# Substitutions in a minibinder against a Veillonellaceae thioesterase domain-containing protein

Target, a thioesterase domain-containing protein from Veillonellaceae: MTASEQRVYDDLANSPFDQLMGFDISEISQDGLTLVFHNVGTAWDNPNGTLYGGVFYGMAASVTEKMCLLHGLKPRLLDLAVNHIRPGKADTDIVVKTFFIHEGRTTAVAVCEFFDNEKRRLAYAKATFTVKADGGER

Starting minibinder: SKEEREEKAREAMLERLEKLAEALKKILPGNKEIQQALQAVIQLVRNSDDFDAAQAIAYKIKIKAKLELLKKKKEQEEEEEN

A model of the two together, with the target as the first chain:
């Protein structure tokens, strides 16, 4: 197992936000990550009984940051935008995919996509990070 | 109802943990520590009145278990290539 994969697993194990979300990892590679959010129980509901839109923002911030960690970068979130496309249904799994569209010396941009079990798009996010190489060595 | 939704969430989590436990037993039969830890958190999730606290504890063990499975799968792939 690579050091890159270990960094992502360590972050998942030790991040209080990730613990709250209860993420599973479906796929991990240098080109991208796929996680699963189990949207179950009532804690995530908006008044209409679908997933509260703000939860997509939290997931996008946490999951896109993991792309930076995977690539050995020390990220600081600069900007995050989310487009809400379809509501997230209660008691369903949400597939969360992330990958870079830009990785520069000081800036990285990651996309985060959200799908339901039927592969319909729920949301689309773009996060911009300022980055430094991980101080843990060359 | 709220109660039904919460019971359904507990049952879904238990099902996922049980599948993980089966995978650990099959793929990592020699790692008794992680198998025992996972069984303990399954019982905690099943029996606890404080589901959120039980979930938090179970989550950490789940992530560690998935990491051990990934390590084993990578070792097996390397051995098959050699």
């Amino acid at each position: 197992m690579t050091a890159s994969e270990q960094r992502v697993y360590d972050d998942l194990a030790n991040s209080p936000f990730d613990q709250l979300m209860g993420f599973d990892i479906s796929e991990i590679s240098q080109d991208g990550l796929t996680l699963v959010f189990h949207n179950v129980g009532t804690a995530w509901d908006n008044p209409n009984g679908t997933l509260y839109g703000g939860v997509f923002y939290g997931m996008a911030a946490s999951v896109t940051e993991k792309m930076c960690l995977l690539h050995g970068l020390k990220p600081r979130l600069l900007d995050l935008a989310v487009n809400h496309i379809r509501p997230g249904k209660a008691d369903t799994d949400i597939v969360v995919k992330t990958f870079f569209i830009h990785e520069g010396r000081t800036t990285a941009v990651a996309v985060c996509e959200f799908f339901d079990n039927e592969k319909r798009r729920l949301a689309y996010a773009k996060a911009t990070f300022t980055v430094k190489a991980d101080g843990g060595e060359r | 109802s709220k109660e039904e939704r919460e019971e359904k969430a507990r049952e879904a989590m238990l099902e996922r943990l049980e599948k993980l436990a089966e995978a650990l037993k099959k793929i990592l039969p020699g790692n008794k520590e992680i198998q025992q830890a996972l069984q303990a958190v399954i019982q905690l999730v099943r029996n606890s009145d404080d589901f959120d606290a039980a979930q938090a504890i179970a989550y950490k063990i789940k992530i560690k278990a998935k990491l051990e499975l990934l390590k084993k799968k990578k070792e097996q792939e390397e051995e098959e290539e050699n």

Every structure and outcome here is predicted by computation, and none is measured.

## R5H + K62R + K74I

Problem: Binder R5, in helix 1, forms salt bridges with target D45 and D91. In helix 3, K62 pairs with target D24 and K74 with target E5. How does R5H + K62R + K74I fare?

Solution: The mutant ranks worse than the starting design. R62 keeps its salt bridge, but H5 only grazes target A43 and I74 loses contact. The lost charge pairs may contribute, though no substitution is tested alone.

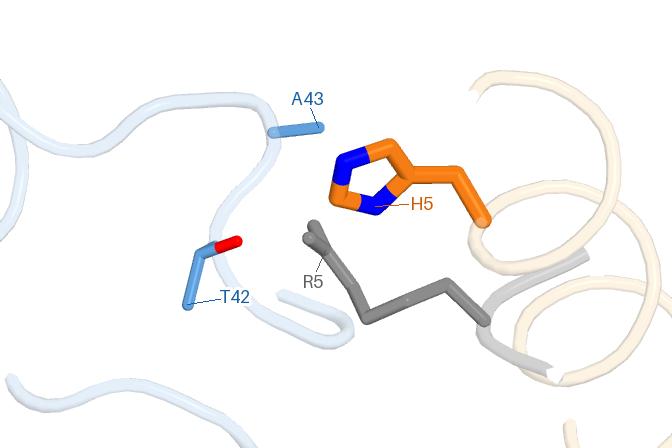
R5H near target T42 and A43, with the old side chain gray, the new one orange and target residues blue. Dashes in these pictures mark polar contacts in a single prediction; the text counts only contacts that most of the models share.

## L70H

Problem: Binder L70, in helix 3, rests against target M1 and Y9. What does L70H do?

Solution: It ranks better, giving the best design so far. H70 keeps both contacts and adds a hydrogen bond to target E5. Histidine probably suits this spot because its ring can both pack and donate a hydrogen bond.

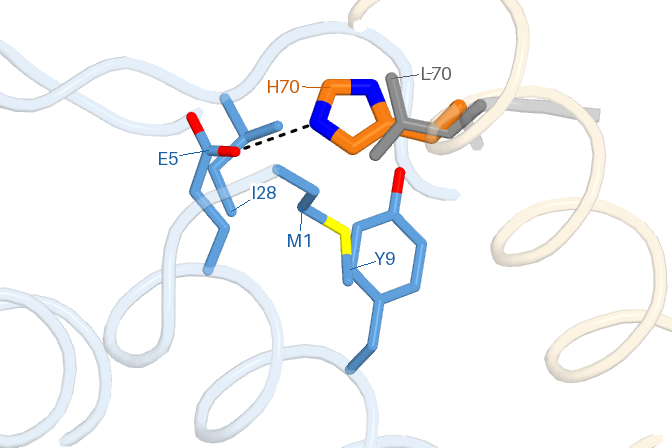
L70H with target M1, E5, Y9 and I28.

## A23E + L28D + H70L

Problem: Binder A23 in helix 1 and L28 in a loop sit away from the interface, while H70 bonds to target E5. What follows from A23E + L28D + H70L?

Solution: The result ranks worse. Neither new acid engages the target, and L70 cannot bond to E5. Undoing the previous gain could explain the drop, although the acids may also affect the binder's fold.

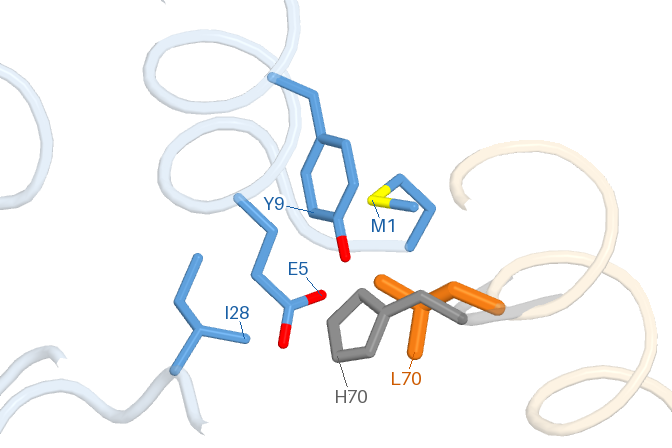
H70L with target M1, E5, Y9 and I28.

## K2Y + R16H + H70W

Problem: In binder helix 1, K2 brushes target T42 and R16 hydrogen-bonds to target H38. Binder H70 meets target M1, E5 and Y9. Where does K2Y + R16H + H70W rank?

Solution: It ranks far worse, and the binder cannot be placed reliably. Tryptophan may be too bulky or histidine too short, but there are no dependable contacts to judge by.

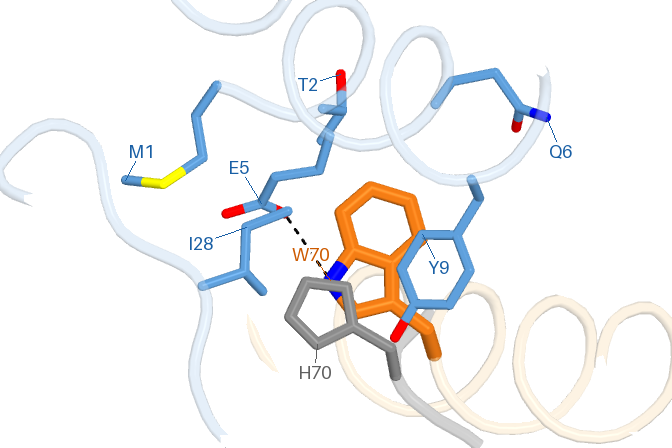
H70W with target M1, E5, Q6, Y9 and I28.

## R5G

Problem: Besides its salt bridges, binder R5 bonds to the backbone of target G41 and lies against T42. What happens when R5G removes the side chain?

Solution: The mutant ranks about the same and is not kept. G5 makes no lasting contact, but binder K8 now reaches target V40 and pairs with D91. This stand-in may be why arginine proves dispensable.

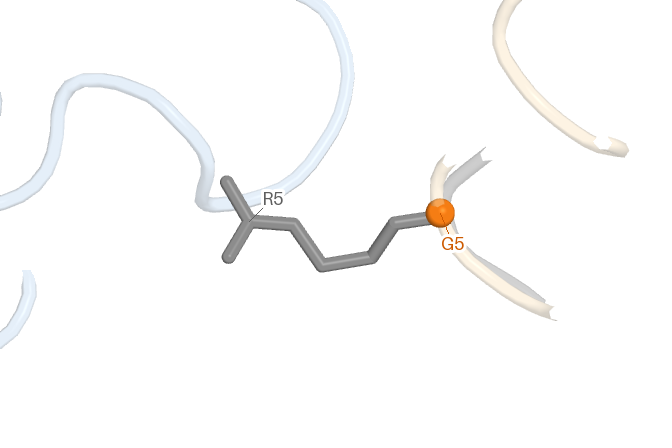
R5G, with the old binder overlaid on the new pose and no target residue near enough to draw.

## R5Q + L67Y

Problem: Binder R5 still pairs with target D45 and D91, and L67 in helix 3 touches target M1 and Y9. What is the effect of R5Q + L67Y?

Solution: This pair ranks better, and both substitutions are carried forward. Q5 bonds to the backbone of target T42, while Y67 lies against target Q6 and Y9. Binder K8 takes over D91, and binder A12 meets target V40. Glutamine's amide suits exposed loop backbone, and tyrosine offers the target helix a broad face, so either could be responsible.

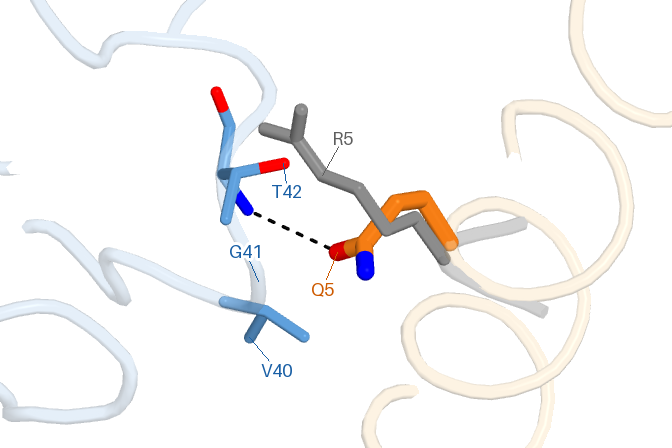
R5Q with target V40, G41 and T42.

## K8D + A9F + R16Y

Problem: Along binder helix 1, K8 pairs with target D91, A9 skims target V40 and R16 leans on target H38. How does K8D + A9F + R16Y compare with the best design so far?

Solution: It ranks far worse. None of the new residues holds the target, and binder Q5 and A12 lose contacts too. D8 may be repelled by target D91, though either new ring could also dislodge the helix.

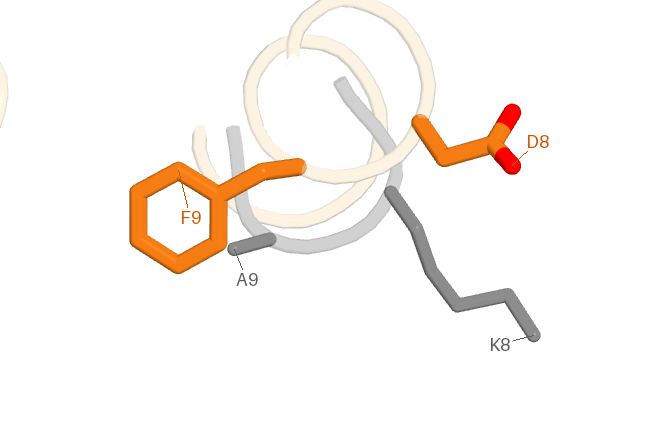
K8D + A9F, with the old binder overlaid on the new pose and no target residue near enough to draw.

## A9S + Y67Q + H70F

Problem: Binder A9 lightly touches target V40, Y67 covers target Q6 and Y9, and H70 bonds to target E5 beside Y9 and I28. What does A9S + Y67Q + H70F change?

Solution: The mutant ranks about level and is set aside. S9 remains peripheral. F70 gives up the hydrogen bond but nestles among target M1, E5, Y9 and I28, while Q67 gains a bond to target Q6. Gains and losses may cancel.

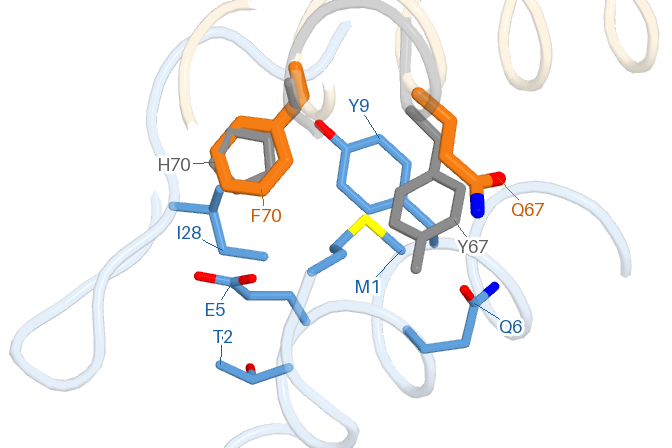
Y67Q + H70F with target M1, E5, Q6, Y9 and I28.

## Q5R + K62W + I63L

Problem: Binder Q5 bonds to target T42. K62 pairs with target D24 and bonds to the backbone of G22 and F23, while binder I63 sits against target L12 and A13. How does Q5R + K62W + I63L do?

Solution: The combination ranks far worse. R5 regains its salt bridges as binder K8 loses its own. W62 touches target F23 and D24 without lysine's polar bonds, and L63 keeps the same neighbours. Lost bonds at 62 or a changed shape at 63 could contribute.

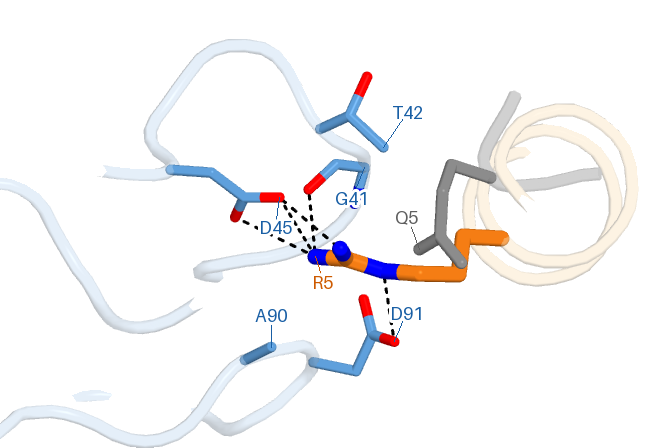
Q5R with target G41, T42, D45 and D91.

## I63M

Problem: Binder I63 presses against target L12 and A13 from helix 3. What does I63M do alone?

Solution: With this single substitution, the design ranks far worse. M63 touches the same residues, so the contacts do not explain the loss. Compact, branched isoleucine may fit this hydrophobic patch more closely than flexible methionine.

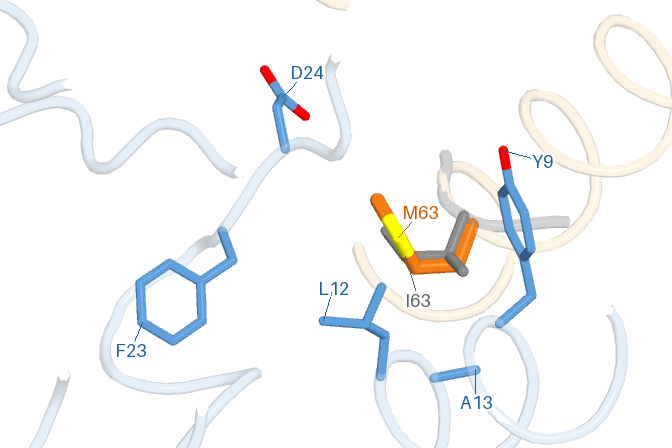
I63M with target Y9, L12, A13, F23 and D24.

## K8M + R16T + Y59G

Problem: Binder K8 pairs with target D91, and R16 touches target H38. In helix 3, Y59 bonds to the backbone of target L12 and also contacts A13, D18, Q19, G22 and F23. What comes of K8M + R16T + Y59G?

Solution: It ranks far worse, with no trustworthy placement on the target. Losing the well-surrounded tyrosine is a plausible cause, especially as glycine tends to destabilize helices, but the other substitutions may share the blame.

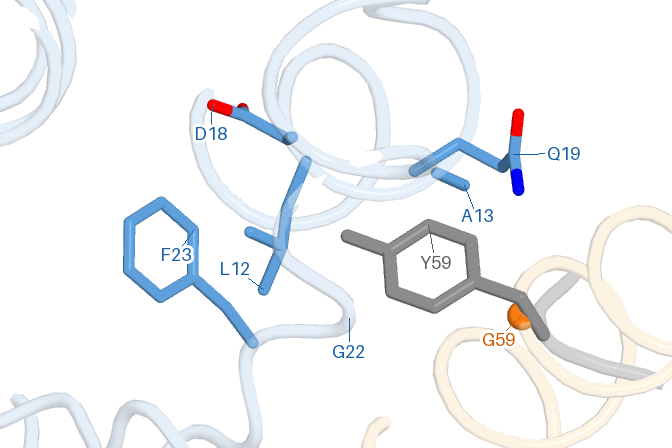
Y59G with target L12, A13, D18, Q19, G22 and F23.

## K60H + I63W + K66Y

Problem: In binder helix 3, K60 grazes target A13 and N14, I63 meets target L12 and A13, and K66 pairs with target D24. Where does K60H + I63W + K66Y land?

Solution: This mutant ranks far worse, and its position on the target is uncertain. Tryptophan may crowd the patch at 63, and tyrosine cannot supply the charge at 66. Their effects cannot be separated from that of H60.

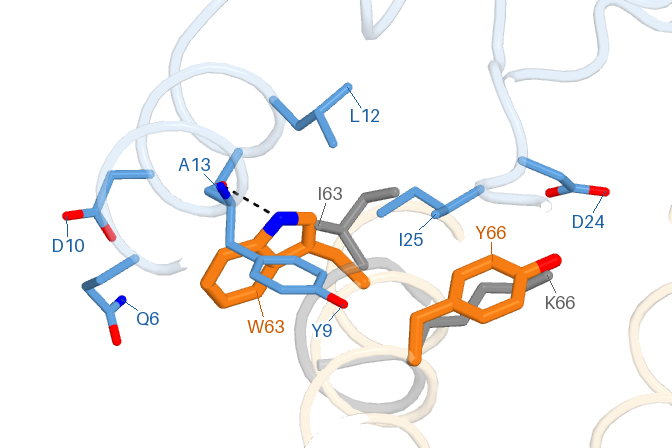
I63W + K66Y with target Y9, L12, A13, D24 and I25.

## K60V + H70Y

Problem: Binder K60 lies at the edge of target A13 and N14, and H70 contacts target E5, Y9 and I28. How does K60V + H70Y rank?

Solution: Far worse, with no dependable model of the complex. Phenylalanine is tolerated at 70 in an earlier mutant, so an aromatic ring alone is an unlikely cause. Tyrosine's hydroxyl or valine's weak helix preference might matter.

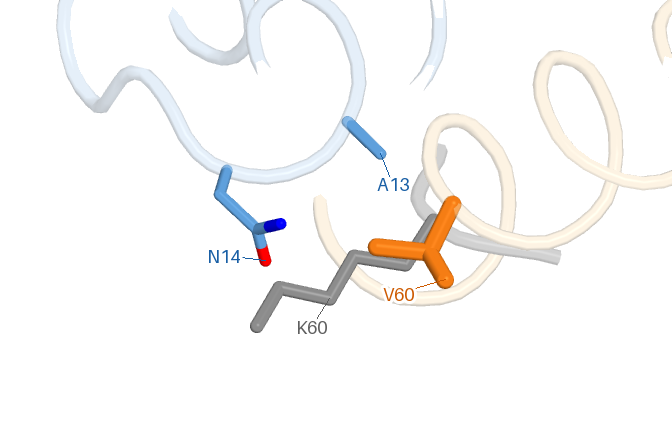
K60V with target A13 and N14.

## R16H + Y67F + H70K

Problem: Binder R16 touches target H38, Y67 lies on target Q6 and Y9, and H70 bonds to target E5. What results from R16H + Y67F + H70K?

Solution: The design ranks far worse. H16 and F67 keep their predecessors' partners, with F67 also reaching target M1. K70 touches only M1, forming no salt bridge with E5. The lost contacts at 70 are a likely contributor, though this is not isolated.

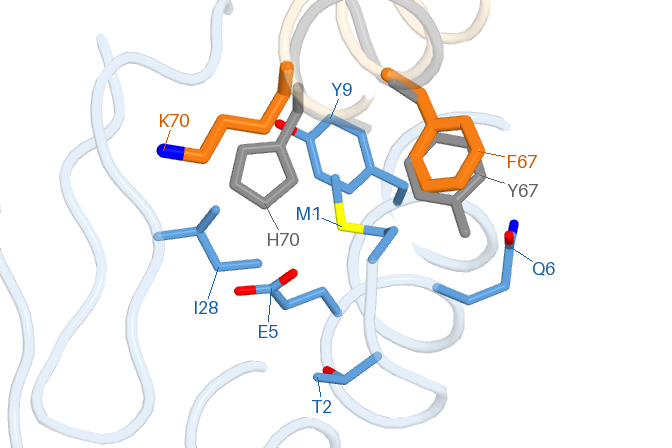
Y67F + H70K with target M1, E5, Q6, Y9 and I28.

## A9D + E11A + K62Y

Problem: Binder A9 brushes target V40, E11 in helix 1 has no regular partner, and K62 bonds to target G22, F23 and D24. What does A9D + E11A + K62Y bring?

Solution: It ranks better, and all three substitutions enter the best design so far. Y62 lies against target D24 and hydrogen-bonds to it, suggesting that a well-placed neutral donor can replace the salt bridge. D9 and A11 contribute little direct contact, but binder Q5 gains backbone bonds to target V40 and A43, so the benefit could come from either helix.

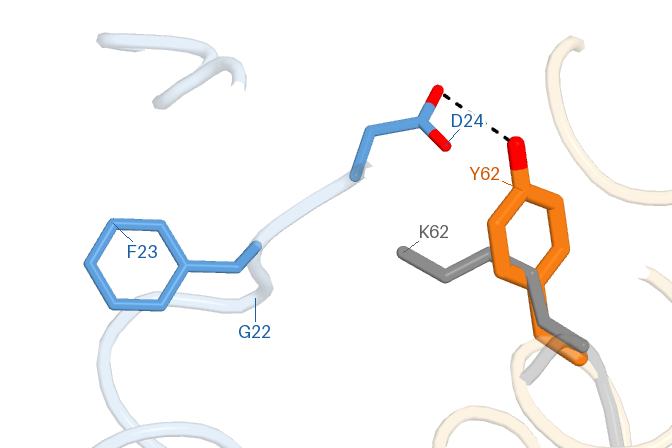
K62Y with target G22, F23 and D24.

## A56M + I63M

Problem: In binder helix 3, A56 touches target Q19, and I63 now contacts target Y9, L12 and A13. How does A56M + I63M turn out?

Solution: The mutant ranks far worse. M56 hardly meets Q19, and M63 keeps the same partners. Binder Y59 shifts its backbone hydrogen bond from target L12 to F23, and binder R16 loses its bond to F23. Since I63M is costly alone, it probably contributes here too.

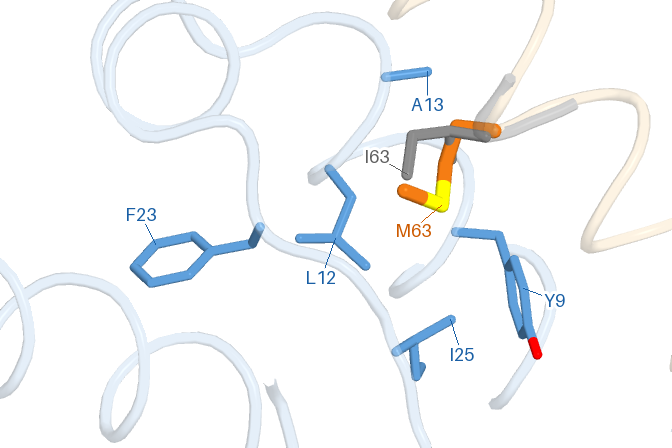
I63M with target Y9, L12, A13, F23 and I25.

## What this target wants

The best design overall carries R5Q + A9D + E11A + K62Y + L67Y + L70H. It ranks far better than the start, and its interface is predicted with confidence.

Final sequence: SKEEQEEKDRAAMLERLEKLAEALKKILPGNKEIQQALQAVIQLVRNSDDFDAAQAIAYKIYIKAKYELHKKKKEQEEEEEN

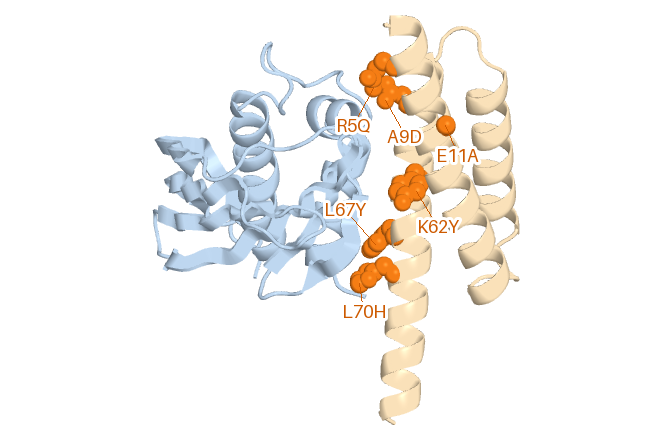
The final complex, with the target pale blue, the binder pale orange and side chains that differ from the start as orange spheres.

The predictions favor a central patch on binder helix 3, with Y59 bonding to the backbone of target L12 and isoleucine at 63 against target Y9, L12 and A13. Beside it, target D24 takes a hydrogen bond from binder Y62 and a salt bridge from binder K66. Further along, the predictions favor tyrosine at 67 and histidine at 70, covering target Y9 while H70 bonds to target E5, which also pairs with binder K74. Glutamine at 67 with phenylalanine at 70 is a comparable alternative.

On binder helix 1, the favored set is Q5 bonding to the backbone of the target's V40 to A43 loop, a positive K8 facing target D91, a small A12 against target V40, and a long R16 reaching target H38 and the G22 and F23 backbone.

The clearest thing to avoid is methionine at 63, which is predicted to be costly even with its neighbours unchanged. Mutants that replace binder K8, R16, Y59 or K66, or put tryptophan, tyrosine or lysine at 70, also rank far worse. Those warnings are less certain, because each comes from several substitutions made together.